The target was elongation factor G (EF-G) from Bacteroidales.

Target sequence: MGATHLDVYVDKIKLNNQSGTVCALNCRYKDGVDGEQKRTGATDSFPVGQNKTLDLNSLPELNELYNKGREVYVTAHVDVKAGKDDYADIWAKYKPNSEKGAEFTISGVINFTDVGFNGLID

Starting minibinder sequence: DSKKGTEMVVALIERVQREHGTTDNDALSDPLIAAVKKEFGVDLDDYNLANMLVPVKMYVAANQ

Predicted structure:
């Protein structure tokens, strides 16, 4: 699958929309490296040239797992209007109040998108 | 490959422009939506089309 799992903690995910789509940002998460992948609720949709940040601290799905001592991995999942949903293959670890974010960019058009990892942000 | 997909969409737009004798994409909304549907199976509305044309325009400008 080619997924990369970073040993870094984040409490937010940011998506820059540089694609020809209207998109919405979800958190895609799993309990451990091999866990079942699930999604949270989405942000409002936003067009090309805009960005949104999802605050993970308020997400009960993530906090429930974290409070049970689980290793929660998170990445960007993008709902794409008039196209196929897409997601990144770079995962960070969730830790509440870690005050770092994982930043991503979606590019491309219609069914031909790519979600790339830009790096960590404060 | 998002670059390849963008190139295919650029080629489609240029074909529609030649067929209609204009480069005014606002005047070509219906034929562009129809062509995208035919070629890629994607149902665009006017808003999605406008969003798609933004990175297409930037791609064309960057490659001239």

All structures and binding outcomes described here were predicted by computer rather than measured.

## Trial 1: Y47K

Y47, on the binder's third helix, rested against target V22. Swapping it for lysine was predicted to be very harmful, and no reliable binding pose emerged. A charged, flexible chain is probably a poor substitute for an aromatic ring beside valine.

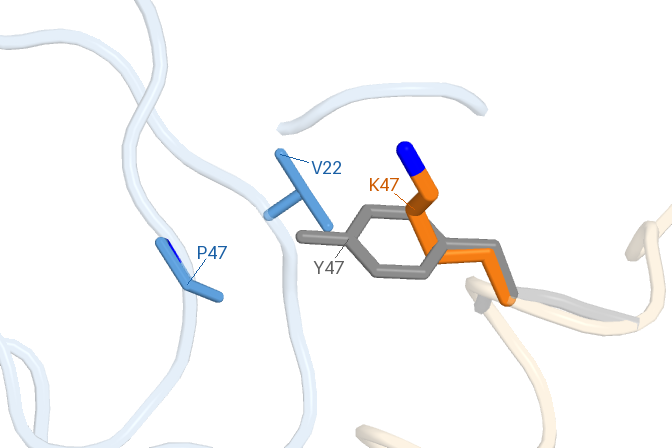
Y47K near target V22 and P47, with the old side chain gray, the new one orange and target residues blue. In every panel, a dashed line is a polar contact in that particular model; the discussion ignores those that don't recur across predictions.

## Trial 2: G5F+V42I+Y47L

Binder G5, in the first helix, grazed target V109 and F112, loop residue V42 lay against target A82 and I110, and Y47 met target V22. Together the swaps were predicted to be very harmful. The binder could not be placed with confidence, perhaps because of added bulk or the lost ring, but no swap could be blamed individually.

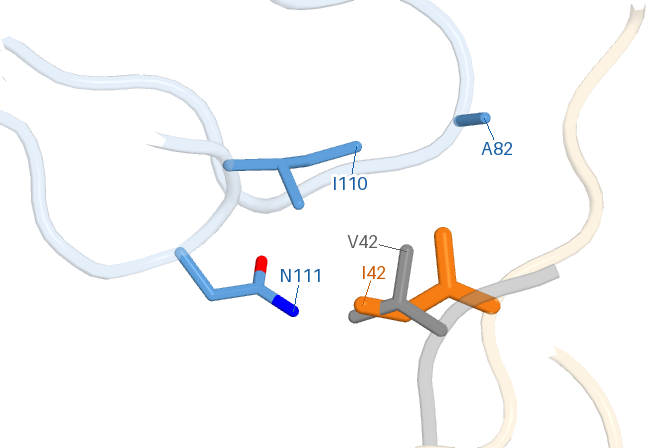
V42I beside target A82, I110 and N111.

## Trial 3: L44M

From a binder loop, L44 only just reached target A82 and I110. Methionine was predicted to be helpful, and this design became the baseline. M44 settled against target I110, suggesting that a longer, unbranched nonpolar chain reached this hydrophobic patch more easily.

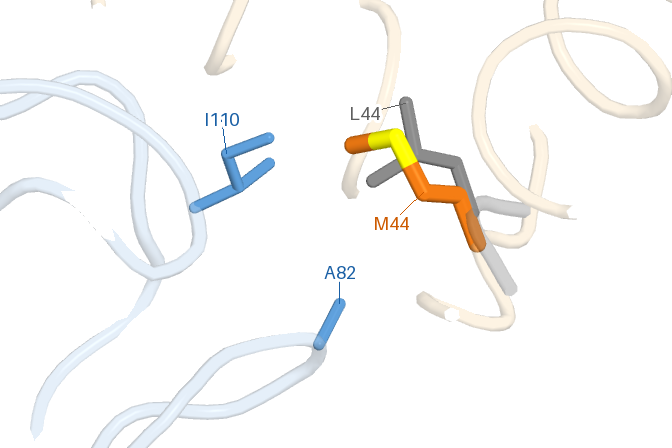
L44M with target A82 and I110.

## Trial 4: P55Y

P55, in the binder's third helix, touched target G20. The swap was predicted to be very helpful and joined the baseline.

Y55 spread across target Q18, S19, G20, G108 and V109 and hydrogen-bonded to the G108 backbone. Binder M44 gained contact with target A82, and binder N51 a hydrogen bond to the target T21 backbone, although binder M52 lost its backbone bond to target G20. The ring probably helped by bridging two target loops, where glycines leave the backbone accessible. Removing proline may also have steadied the helix.

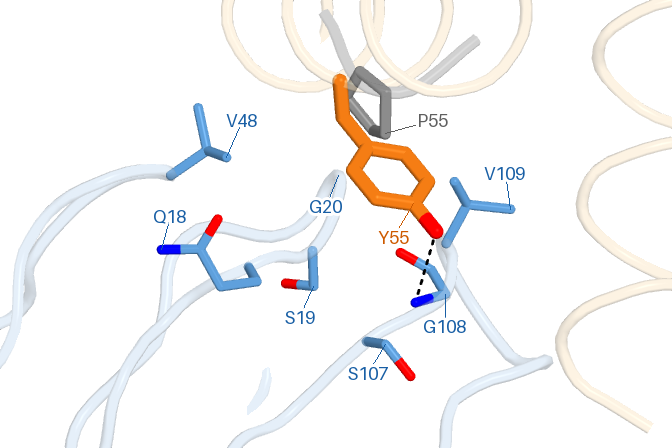
P55Y among target Q18, S19, G20, G108 and V109.

## Trial 5: M44E

Binder M44 now lay against target A82 and I110. Glutamate here was predicted to be very harmful. E44 made no lasting contact, and binder V42 and N48 lost target A82, although binder F40 gained target V109. The cost of burying a charge in a nonpolar patch likely unsettled the loop.

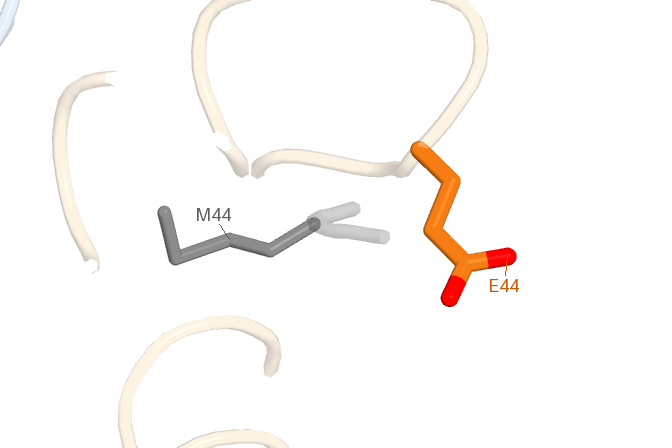
M44E, with the old binder laid onto the new pose and no target residue close enough to draw.

## Trial 6: V42N

In the same binder loop, V42 also touched target A82 and I110. The prediction for asparagine was harmful. N42 kept contact with A82 and hydrogen-bonded to its backbone and to target N111, which also bonded to the backbone of binder F40. These bonds apparently did not repay the lost nonpolar contact with I110.

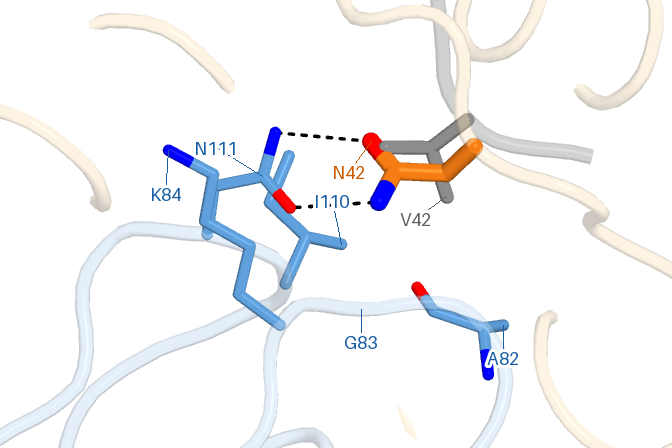
V42N near target A82, I110 and N111.

## Trial 7: S2V+M52Q+M58I

Binder S2, in the first helix, touched target T113. In the third helix, M52 met target G20 and V109, while M58 had no consistent partner. This combination was predicted to be very harmful. It yielded no dependable pose, so contacts could not explain the result.

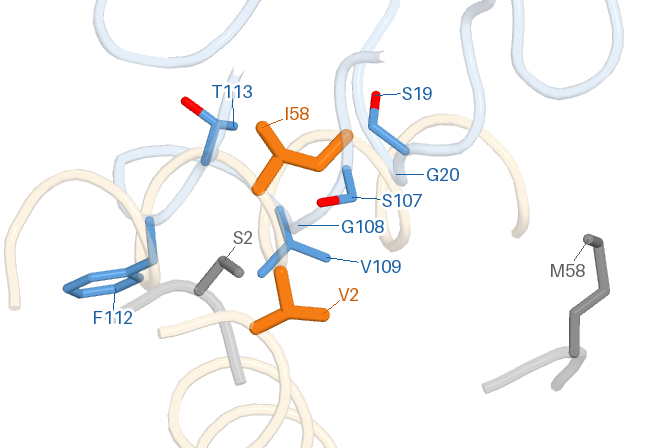
S2V and M58I laid onto the earlier design's pose, with target S19, G20, F112 and T113.

## Trial 8: F40Y+D43A+Y47M

F40, in the binder's second helix, sat against target I110 and F112, loop residue D43 skimmed target A82, and Y47 touched target V22. The set was predicted to be very harmful.

Y40 held no stable contact, A43 still skimmed A82, and M47 met target K81 instead of V22. Binder V42, M44 and N48 all lost A82. A hydroxyl in a nonpolar site or the missing ring at position 47 could have been responsible, but their effects were not separated.

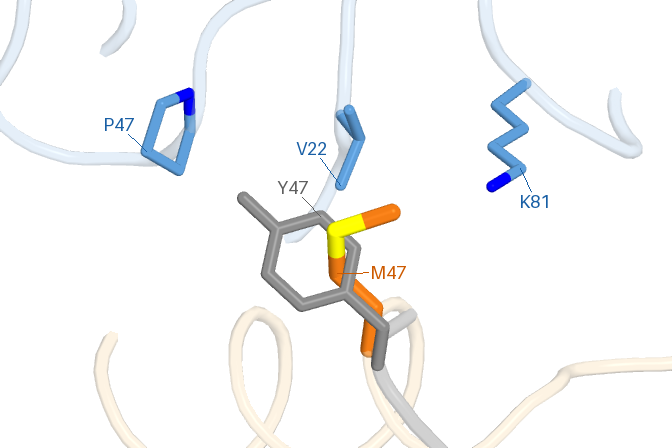
Y47M with target V22, P47 and K81.

## Trial 9: D1F+T6R+F40I

At the binder's N-terminus, D1 brushed target F112, and nearby T6 brushed target G108 and V109. Binder F40 leaned on target I110 and F112. Changing all three was predicted to be very harmful and left the pose uncertain. Losing the aromatic contact with F112 was one plausible cause, though either other swap could have contributed.

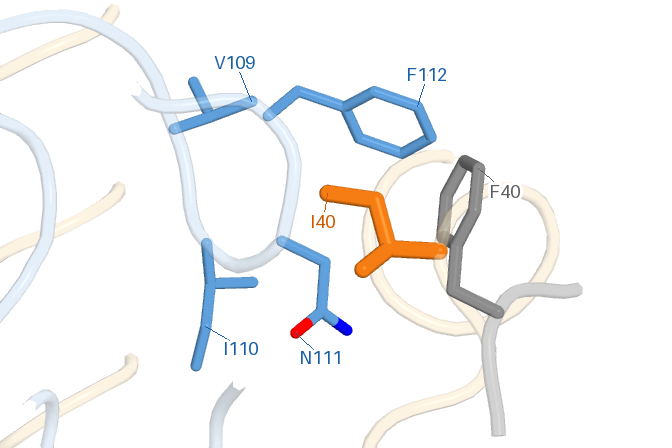
F40I beside target V109, I110, N111 and F112.

## Trial 10: M52D

Binder M52 lay against target G20 and V109. Aspartate was predicted to be very harmful, with no trustworthy pose. Its short, charged side chain was probably ill suited to a sheltered spot between target loops.

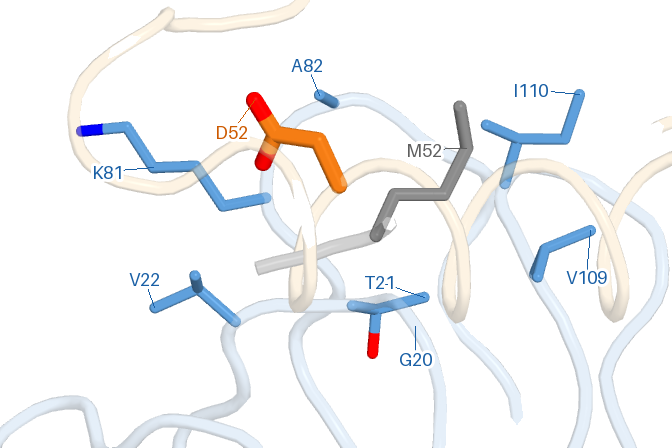
M52D laid onto the earlier design's pose, near target G20, V109 and I110.

## Trial 11: D1N+I33L+N48D

Binder D1 grazed target F112, I33 in the second helix had no regular target contact, and N48 in the third touched target A82. Predicted to be helpful, all three swaps entered the baseline.

N1 and L33 gained no contacts. D48 kept A82 and formed a salt bridge with target K81, as did binder D45. Pairing acidic side chains with this lysine was the likeliest benefit, although N48D was never tried alone.

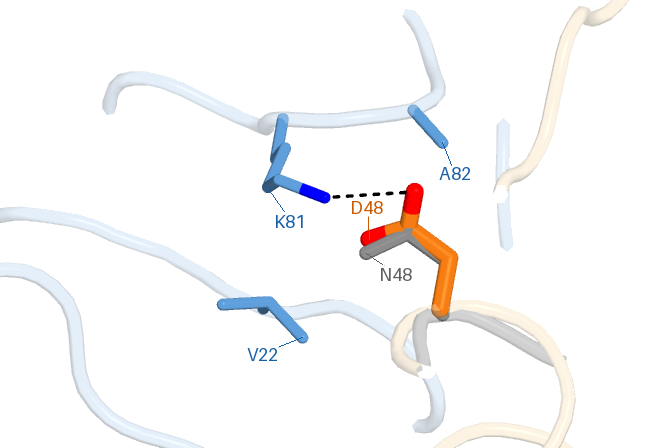
N48D with target V22, K81 and A82.

## Trial 12: M52Q

In the new baseline, binder M52 only lightly touched target G20, V109 and I110. Glutamine was predicted to be harmful.

Q52 pressed closer to all three and hydrogen-bonded to the G20 and I110 backbones, while binder T6 gained target V109. However, binder F40 lost I110, V42 lost target A82, and M44 traded A82 for I110. Satisfying the polar amide may have pulled the neighboring hydrophobic contacts out of place.

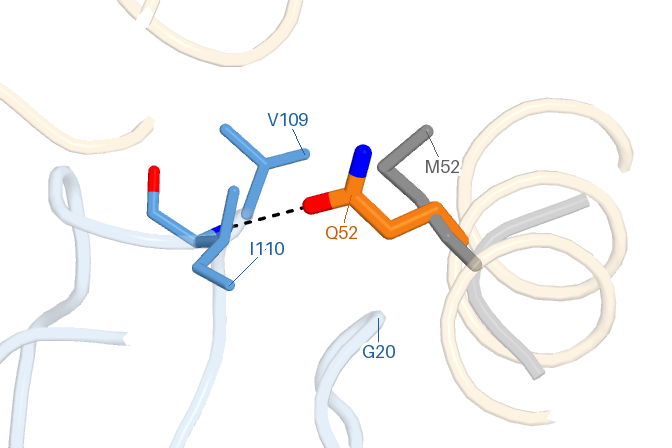
M52Q beside target G20, V109 and I110.

## Trial 13: S2T

Binder S2 touched target T113 and D114, hydrogen-bonding to the latter. Threonine was predicted to be harmless but brought no clear gain, so the baseline kept serine. T2 retained both neighbors and added target G108 but lacked the hydrogen bond, perhaps an even trade.

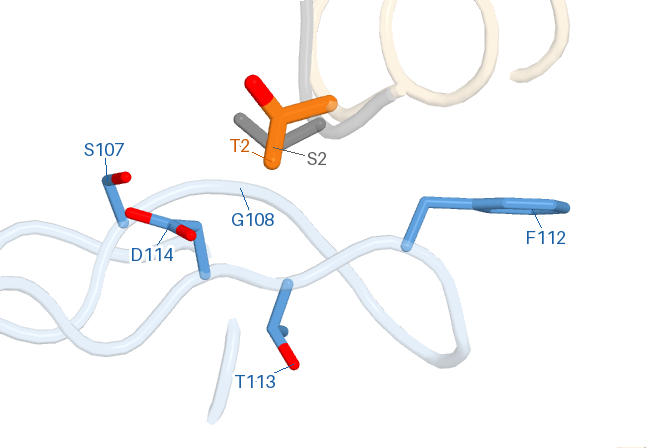
S2T near target G108, T113 and D114.

## Trial 14: N1F+D48L+N51S

Binder N1 skimmed target F112, and D48 touched target A82 and paired with K81. N51, in the third helix, lay against target V22, P47 and V48 and hydrogen-bonded to the T21 and V48 backbones. The predicted effect was very harmful.

F1 reached target N111 and F112, and L48 met target T21, V22 and K81 without a salt bridge. S51 made only glancing contacts. Binder M52 gained target I110, while M44 lost target A82. The new nonpolar contacts seemingly could not replace the lost polar ones.

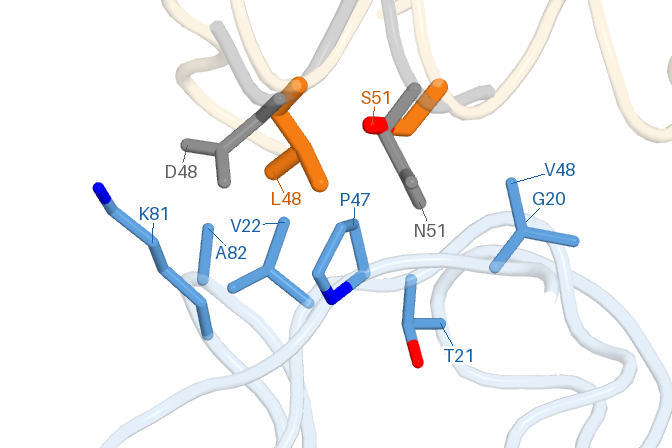
N51S and D48L with target T21, V22, V48 and K81.

## Trial 15: N51S

This trial changed only binder N51, which bonded to the backbones of target T21 and V48. On its own, serine was predicted to be harmful. S51 lost those bonds and merely brushed the surrounding loops, probably because it was too short. The larger loss in trial 14 suggested that N1F, D48L or both had added damage there.

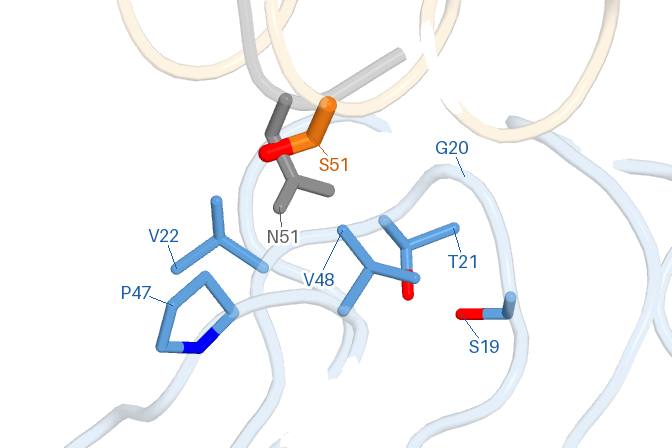
N51S among target T21, V22, P47 and V48.

## Trial 16: Y55Q

Binder Y55 covered target Q18, S19, G20, V48, G108 and V109 and bonded to the G108 backbone. Replacing it with glutamine was predicted to be harmful. Q55 retained only S19 and G20. An ability to hydrogen-bond was apparently not enough without the ring's reach and broad surface.

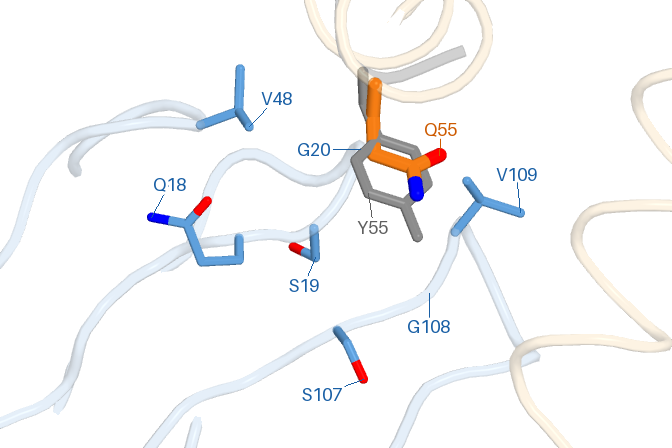
Y55Q with target S19, G20, G108 and V109.

## Trial 17: S2R+G5V+V42M

Binder S2 touched target T113 and D114, G5 grazed target V109 and F112, and V42 met target A82 and I110. In combination, the swaps were predicted to be very harmful.

R2 formed a salt bridge with D114 and a hydrogen bond to the T113 backbone, V5 met F112, and M42 lay against V109 and I110. Despite further gains by binder M44 and M58, binder V9 lost V109, and F40 lost I110 and F112. The larger side chains may together have crowded out established hydrophobic contacts.

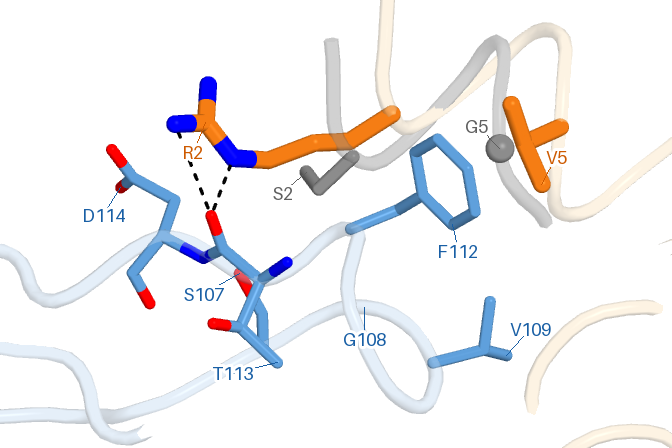
S2R and G5V near target V109, F112, T113 and D114.

## The final design

The best design came from trial 11 and carried D1N+I33L+L44M+N48D+P55Y. It was predicted to bind far better than the start, with a confidently modelled interface.

Final sequence: NSKKGTEMVVALIERVQREHGTTDNDALSDPLLAAVKKEFGVDMDDYDLANMLVYVKMYVAANQ

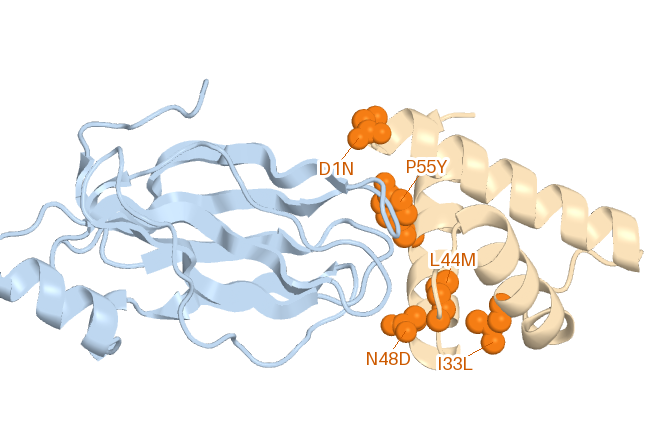
The final complex, with the target pale blue, the binder pale orange and side chains that differ from the start as orange spheres.

## What this target wants

The predictions favored nonpolar binder side chains against target A82, V109, I110 and F112, supplied by V9, F40, V42 and M44. On the binder's third helix, they favored tyrosine at 55 to span the target's G20 and G108 loops, asparagine at 51 to reach exposed backbone, methionine at 52, and tyrosine at 47 beside target V22. Acidic residues at binder positions 45 and 48 appeared to suit target K81, and either serine or threonine served at position 2.

The predictions disfavored the charges tried at binder positions 44, 47 and 52, polar amides at 42 and 52, and smaller side chains at 51 and 55. Enlarging positions 2, 5 and 42 together also fared poorly. New hydrogen bonds and salt bridges brought no predicted benefit when they came at the expense of existing hydrophobic contacts.